User: The surface this binder covers is a patch of helices and loops on the Antitoxin Xre/MbcA/ParS-like toxin-binding domain-containing protein from Burkholderiaceae. What does that patch offer an 80-residue minibinder?

Target: MFKNQLWRVIGVSTILNLDLPALHQEGENLRKRIRRQSKLRTHEDAIQSESANAERHALVDHGKLLRMEDYIGAAGVTEKKLSKSLASGKVFSVELEGEVYIPGFFLSPMIHHNDFAKVIRSLGDISGWSRWDFFTTPAETLGGSTPLQFLAIKKVKPVLKAAGEFAKR

Starting binder: GDEEVERIVDAVARFIEEGMTEEVARELAKDLSEEEIERIAKKVLKRKGANPDNPIDVEIMRGIVKAAIREAKEYLEARR

The predicted pose of the binder on its target:
Amino acid sequence: MFKNQLWRVIGVSTILNLDLPALHQEGENLRKRIRRQSKLRTHEDAIQSESANAERHALVDHGKLLRMEDYIGAAGVTEKKLSKSLASGKVFSVELEGEVYIPGFFLSPMIHHNDFAKVIRSLGDISGWSRWDFFTTPAETLGGSTPLQFLAIKKVKPVLKAAGEFAKR
Amino acid sequence: GDEEVERIVDAVARFIEEGMTEEVARELAKDLSEEEIERIAKKVLKRKGANPDNPIDVEIMRGIVKAAIREAKEYLEARR
């Protein structure tokens, strides 16, 4: 709880580019603690981060993650409508090197938009990349299938159960 | 040949609509290459009115075809 609250405060301030004195102080205190813990995990975290970034760039290159303007064009929506969908949890975004991307699977005609919204709600308040990982990673509780695959064949209930469990760890 | 591919495409479509049955399992329990799986996936997408050149839907459907084949093999082994 304490860590999650501080991370959200730092993340919101950075994303919104807010320069509030209290948030700056809390951000600096958090960075000091993170640096202390990071020394014990630096090797493992650094390797995982570099591999994850390379994989994430490949997703963009292969059209699985769309720039916001490309998503708007493909979905046939306005930027304002997309912003509202993001705020209401009907879609989600990921951030890679300061740029915002929308998962292309939201454009799939095989998956109903209400089913996406239900799963996103069940995942709770987690990062966009954690949501991406949930939707795209094979799960034993789904017989080795991904949540996307189950949604495409209308097996929504097992995905909702898995999302609730994923949100709890 | 082409006739076997169409039977497999039909079986995948039935699996999606109805789930696994013995008839569907007998058609799907095969060892297929990645290229054959992609060909089947694109044909299923086309039948469903989706764009068979959409890489997102192709990847999702390839996964569904693989899962259907895996489930079919397990279904038949459980009935031996």

Reply: It mixes the target's hydrophobic F105, M110 and I153 with its polar K64, S108 and Q149, and the binder meets it mainly through helix 4. All structures and outcomes here are predictions from modelled complexes, not measurements. Each candidate is compared with the parent, the best design so far.

User: How do A50→Y, in a binder loop, and G63→H, in helix 4, alter recognition of the target?

Reply: Predicted recognition worsens. In the parent, binder A50 only grazes target P109, and binder G63 grazes target Q149. The candidate has no reliable modelled placement. Either ring may crowd a close approach, but the two effects cannot be separated.

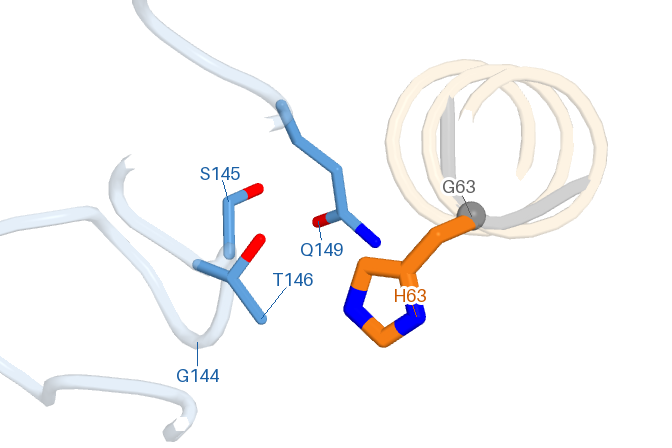
G63→H overlaid on the parent's pose near target S145, T146 and Q149, with the old side chain gray, the new one orange and target residues blue. Throughout, dashed lines are the polar contacts of just the one model drawn; the description keeps to bonds found in a majority of the models.

User: Do I64→M and R70→Y, both in helix 4, reduce binding?

Reply: Yes, predicted binding falls. Binder I64 rests against target Q149 and I153, while R70 skims the target loop from G143 to S145. The candidate's position is uncertain. A longer methionine might fit poorly, or tyrosine might lack arginine's flexible reach.

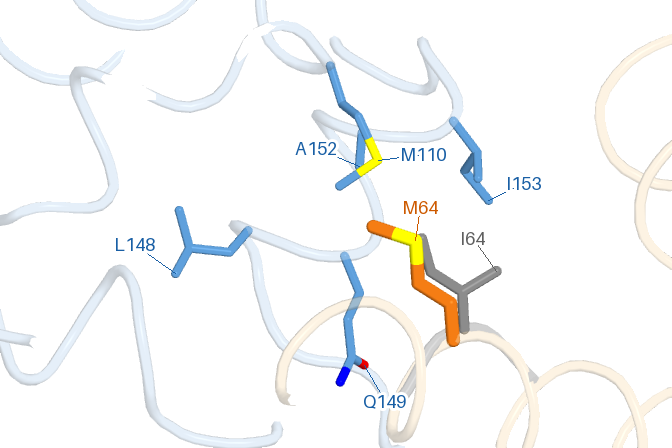
I64→M overlaid on the parent's pose among target M110, L148, Q149, A152 and I153.

User: Rank D57→Y with I60→F against the parent: which binds more strongly?

Reply: The parent, by prediction. Binder D57 hydrogen-bonds to target S108, and both D57 and I60 lie against target M110. No dependable pose emerges with the aromatic pair, perhaps because it removes the carboxylate and adds bulk around M110.

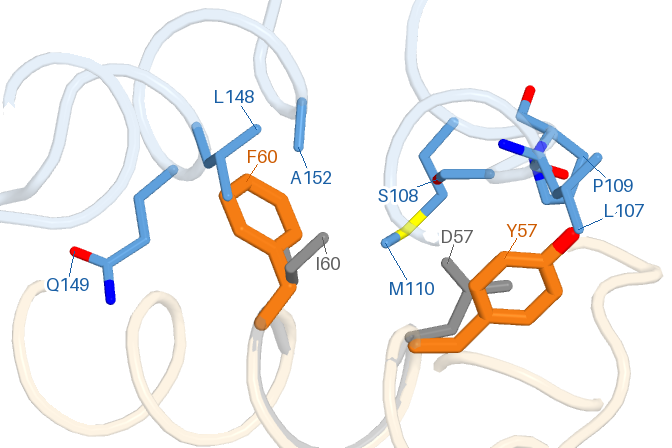
I60→F and D57→Y overlaid on the parent's pose near target S108, P109, M110 and L148.

User: What is the verdict on G1→S with V24→I: tighter, looser or the same?

Reply: About the same, as computed. Neither the binder's first residue nor position 24 in helix 2 keeps a lasting contact with the target, before or after. The parent stays.

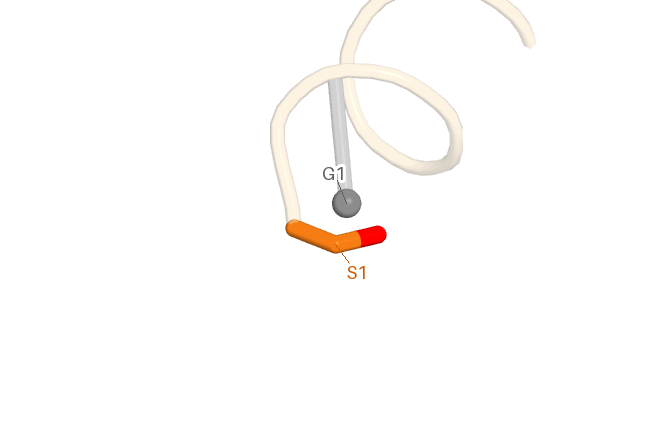
G1→S, with no target residue close enough to be drawn.

User: How does recognition change with I56→V and I64→V in helix 4?

Reply: It is predicted to improve, so this candidate becomes the parent. Binder position 56 keeps target F105 and trades G104 for K64. Position 64 keeps target I153 and, in this model, lets go of Q149. Elsewhere, binder A50 settles against target P109, and I60 reaches target L148. Valine is a carbon smaller but still branched and hydrophobic, so the helix may sit more snugly. Neither edit can be credited alone.

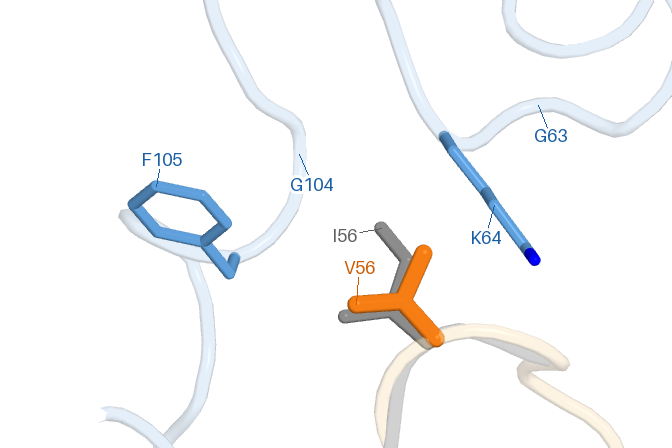
I56→V beside target G63, K64, G104 and F105.

User: Does combining L45→E, I60→Y and E71→K reduce binding?

Reply: Yes, the predicted loss is large. In the parent, binder L45 from helix 3 and I60 both touch target M110, I60 also meets L148, and E71 forms a salt bridge with target K155. The candidate cannot be placed with confidence. Plausibly, charge and a bulky polar ring suit M110 poorly, and the new lysine may repel K155.

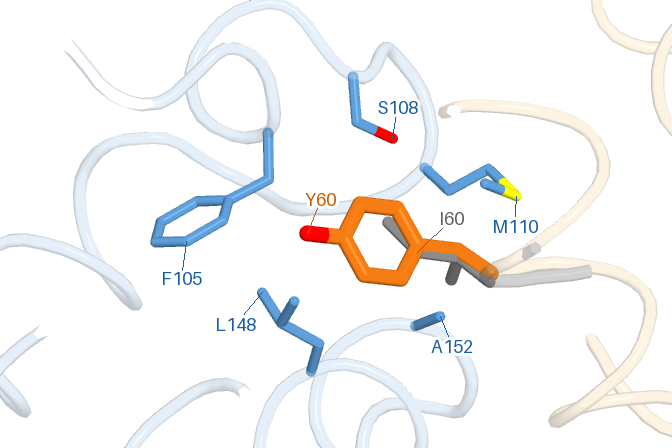
I60→Y overlaid on the parent's pose near target F105, S108, M110 and L148.

User: Which binds more strongly, the parent or a candidate with G63→H and A67→T?

Reply: The parent is predicted to be far stronger. Its G63 and A67, a helical turn apart, just brush target Q149 and S145 respectively. The candidate finds no convincing pose. Histidine may again be too large, and threonine is less helix-friendly than alanine.

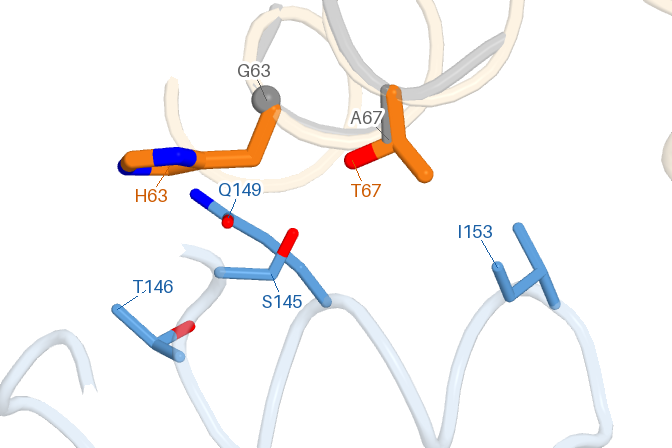
G63→H and A67→T overlaid on the parent's pose near target S145, T146, Q149 and I153.

User: Tighter, looser or the same with F15→R, D57→N and E59→H?

Reply: Much looser, the prediction says. Binder F15, in helix 1, leans on target I153, D57 hydrogen-bonds to target S108, and E59 pairs with target K64. The candidate's arrangement is unresolved. Removing both acids may weaken those polar links, while arginine is an unlikely partner for an isoleucine.

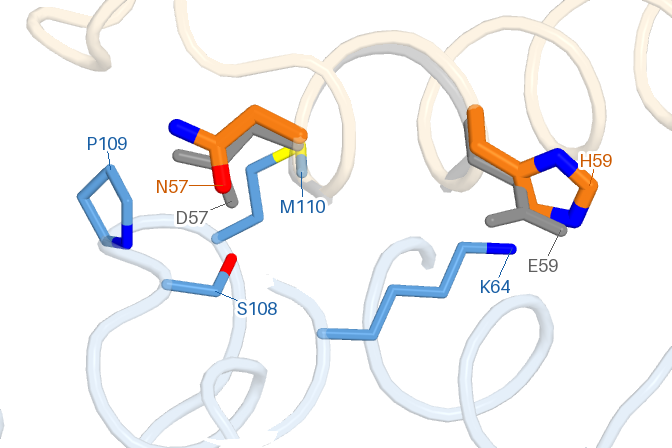
D57→N and E59→H overlaid on the parent's pose near target K64, S108, P109 and M110.

User: What do D53→N, in the loop before helix 4, and D57→Q do to recognition?

Reply: Computed recognition worsens sharply. Binder D53 has no persistent target contact, whereas D57 sits against target S108 and M110 and hydrogen-bonds to the serine. With no trustworthy pose for the candidate, I can only infer that a short carboxylate suits that spot better than a longer amide. D53→N could also contribute.

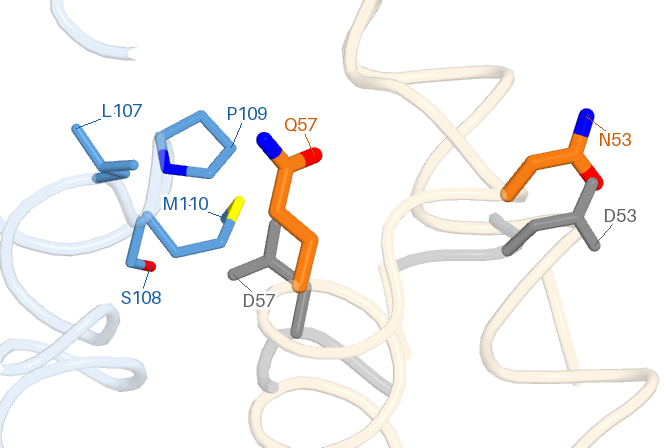
D57→Q and D53→N with target L107, S108, P109 and M110.

User: Do R39→E in helix 3 and A67→L in helix 4 reduce binding?

Reply: No, predicted binding rises greatly, and both edits pass into the new parent. Binder A67 scarcely reaches target S145, but L67 nestles against target F150 and I153, probably covering hydrophobic surface that alanine leaves open. Position 39 stays clear of the target either way. Leucine is the likelier cause, although it is not tested alone.

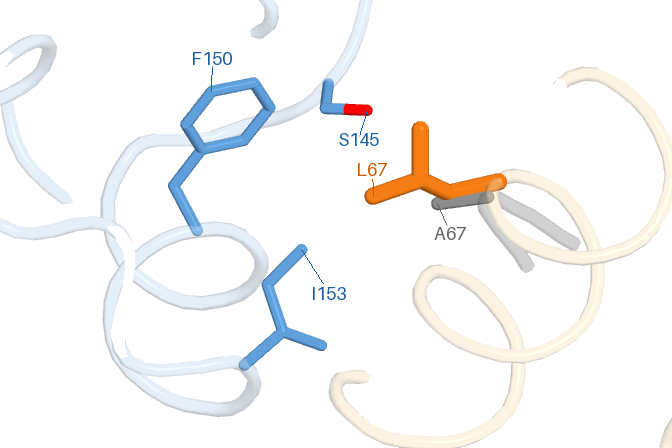
A67→L beside target S145, F150 and I153.

User: How does a candidate with E59→V, I60→T and V64→W rank against that parent?

Reply: The parent is expected to bind far more strongly. Its E59 makes the salt bridge to target K64, I60 contacts target M110 and L148, and V64 now touches both Q149 and I153. The candidate has no settled position. Valine cannot form that bridge, threonine brings a hydroxyl to a hydrophobic spot, and tryptophan may not fit.

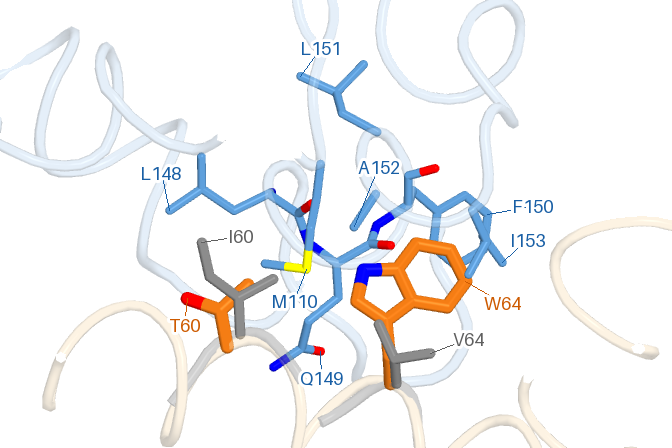
I60→T and V64→W overlaid on the parent's pose near target M110, L148, Q149 and I153.

User: And the verdict on D57→L, I60→M and G63→H?

Reply: Far looser in the prediction, with no reliable pose. Leucine cannot make binder D57's hydrogen bond to target S108. Methionine may not reproduce I60's branched fit against target M110 and L148, and histidine may crowd target Q149 where glycine leaves room. Any of these could be responsible.

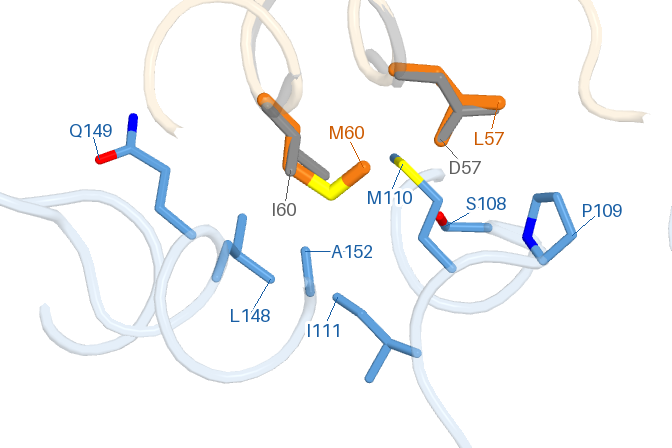
I60→M and D57→L overlaid on the parent's pose near target S108, M110, L148 and Q149.

User: How do F15→L, K48→Q and E71→M alter recognition?

Reply: Modelled recognition improves, making this the parent. Binder position 71 exchanges its salt bridge with target K155 for contact with I153, which position 15 no longer touches. Position 48, in helix 3, has no stable target contact in either form. Binder L67 adds target S145 and Q149, and R70 gains a hydrogen bond to the backbone of target L142. Methionine may take over the covering of I153 and draw this end of helix 4 closer, though no edit is isolated.

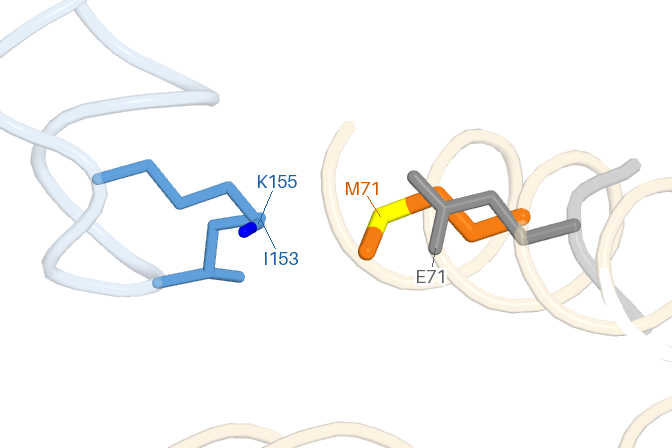
E71→M beside target I153 and K155.

User: Is binding reduced by V64→L with L67→A?

Reply: Yes, heavily, according to the prediction. Binder V64 meets target Q149 and I153, and L67 spans target S145, Q149, F150 and I153. The candidate's placement is doubtful. Alanine probably uncovers that surface, but earlier parents bind in the models with A67, so leucine's shape at 64 may matter too.

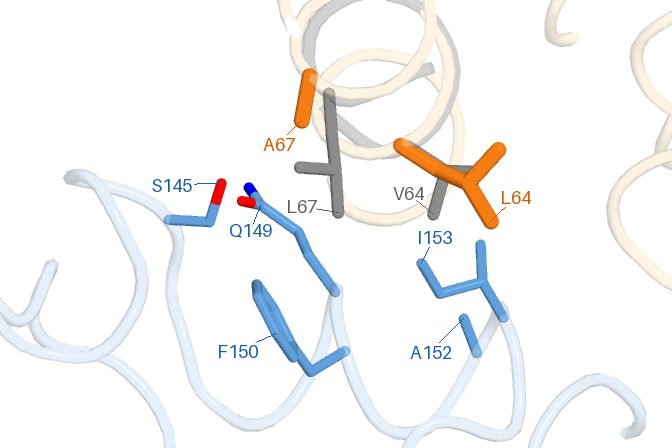
V64→L and L67→A overlaid on the parent's pose near target S145, Q149, F150 and I153.

User: Rank E59→L with L67→M against the parent.

Reply: The parent comes out far stronger in the models. Leucine cannot keep binder E59's salt bridge to target K64, and flexible methionine may fit target F150 and I153 less well than L67. The candidate yields no credible pose to tell these explanations apart.

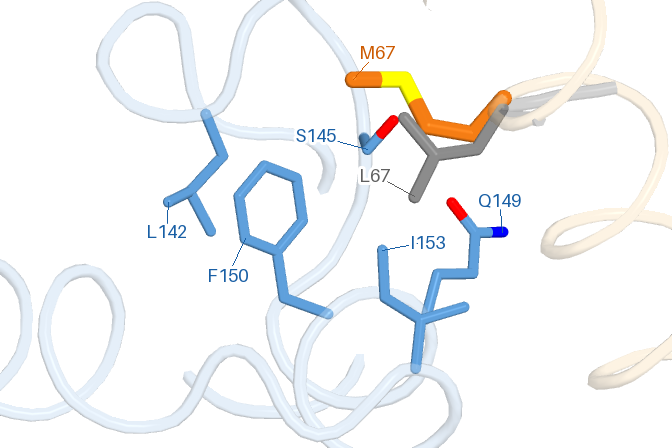
L67→M overlaid on the parent's pose near target L142, S145, Q149, F150 and I153.

User: Which design is best overall?

Reply: The current parent, carrying F15→L, R39→E, K48→Q, I56→V, I64→V, A67→L and E71→M. It is predicted to bind far better than the start, with a confidently modelled interface.

Final binder: GDEEVERIVDAVARLIEEGMTEEVARELAKDLSEEEIEEIAKKVLKRQGANPDNPVDVEIMRGVVKLAIRMAKEYLEARR

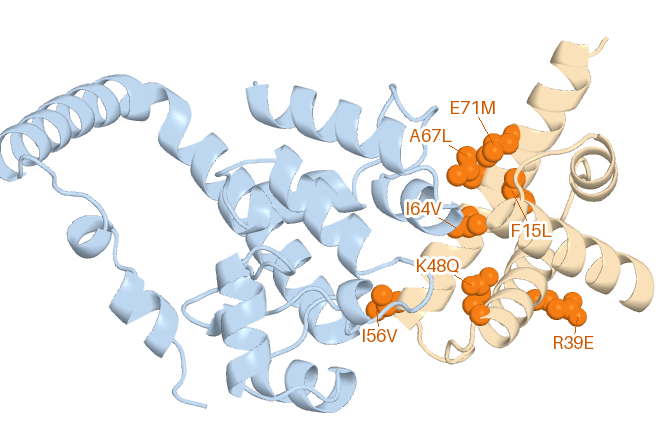
The whole final complex, with the target pale blue, the binder pale orange and side chains that differ from the start as orange spheres.

User: So what does this target want from a binder?

Reply: The predictions favor a helix with closely fitted hydrophobic side chains. Binder L45, I60 and M61 gather around target M110, with A50 against P109 and V56 against F105 and K64. Compact V64, branched L67 and M71 cover target I153, and L67 also reaches F150.

Polar links accompany them: binder D57 to target S108, E59 to target K64, and R70 to target S145 and the backbone of L142 and G143. The salt bridge to target K155 appears dispensable.

The predictions disfavor losing the acids at binder positions 57 and 59, replacing I60, putting histidine at 63, placing methionine, leucine or tryptophan at 64, and exchanging L67 for alanine or methionine. All of these are seen only alongside other edits, so each is a caution rather than an isolated effect.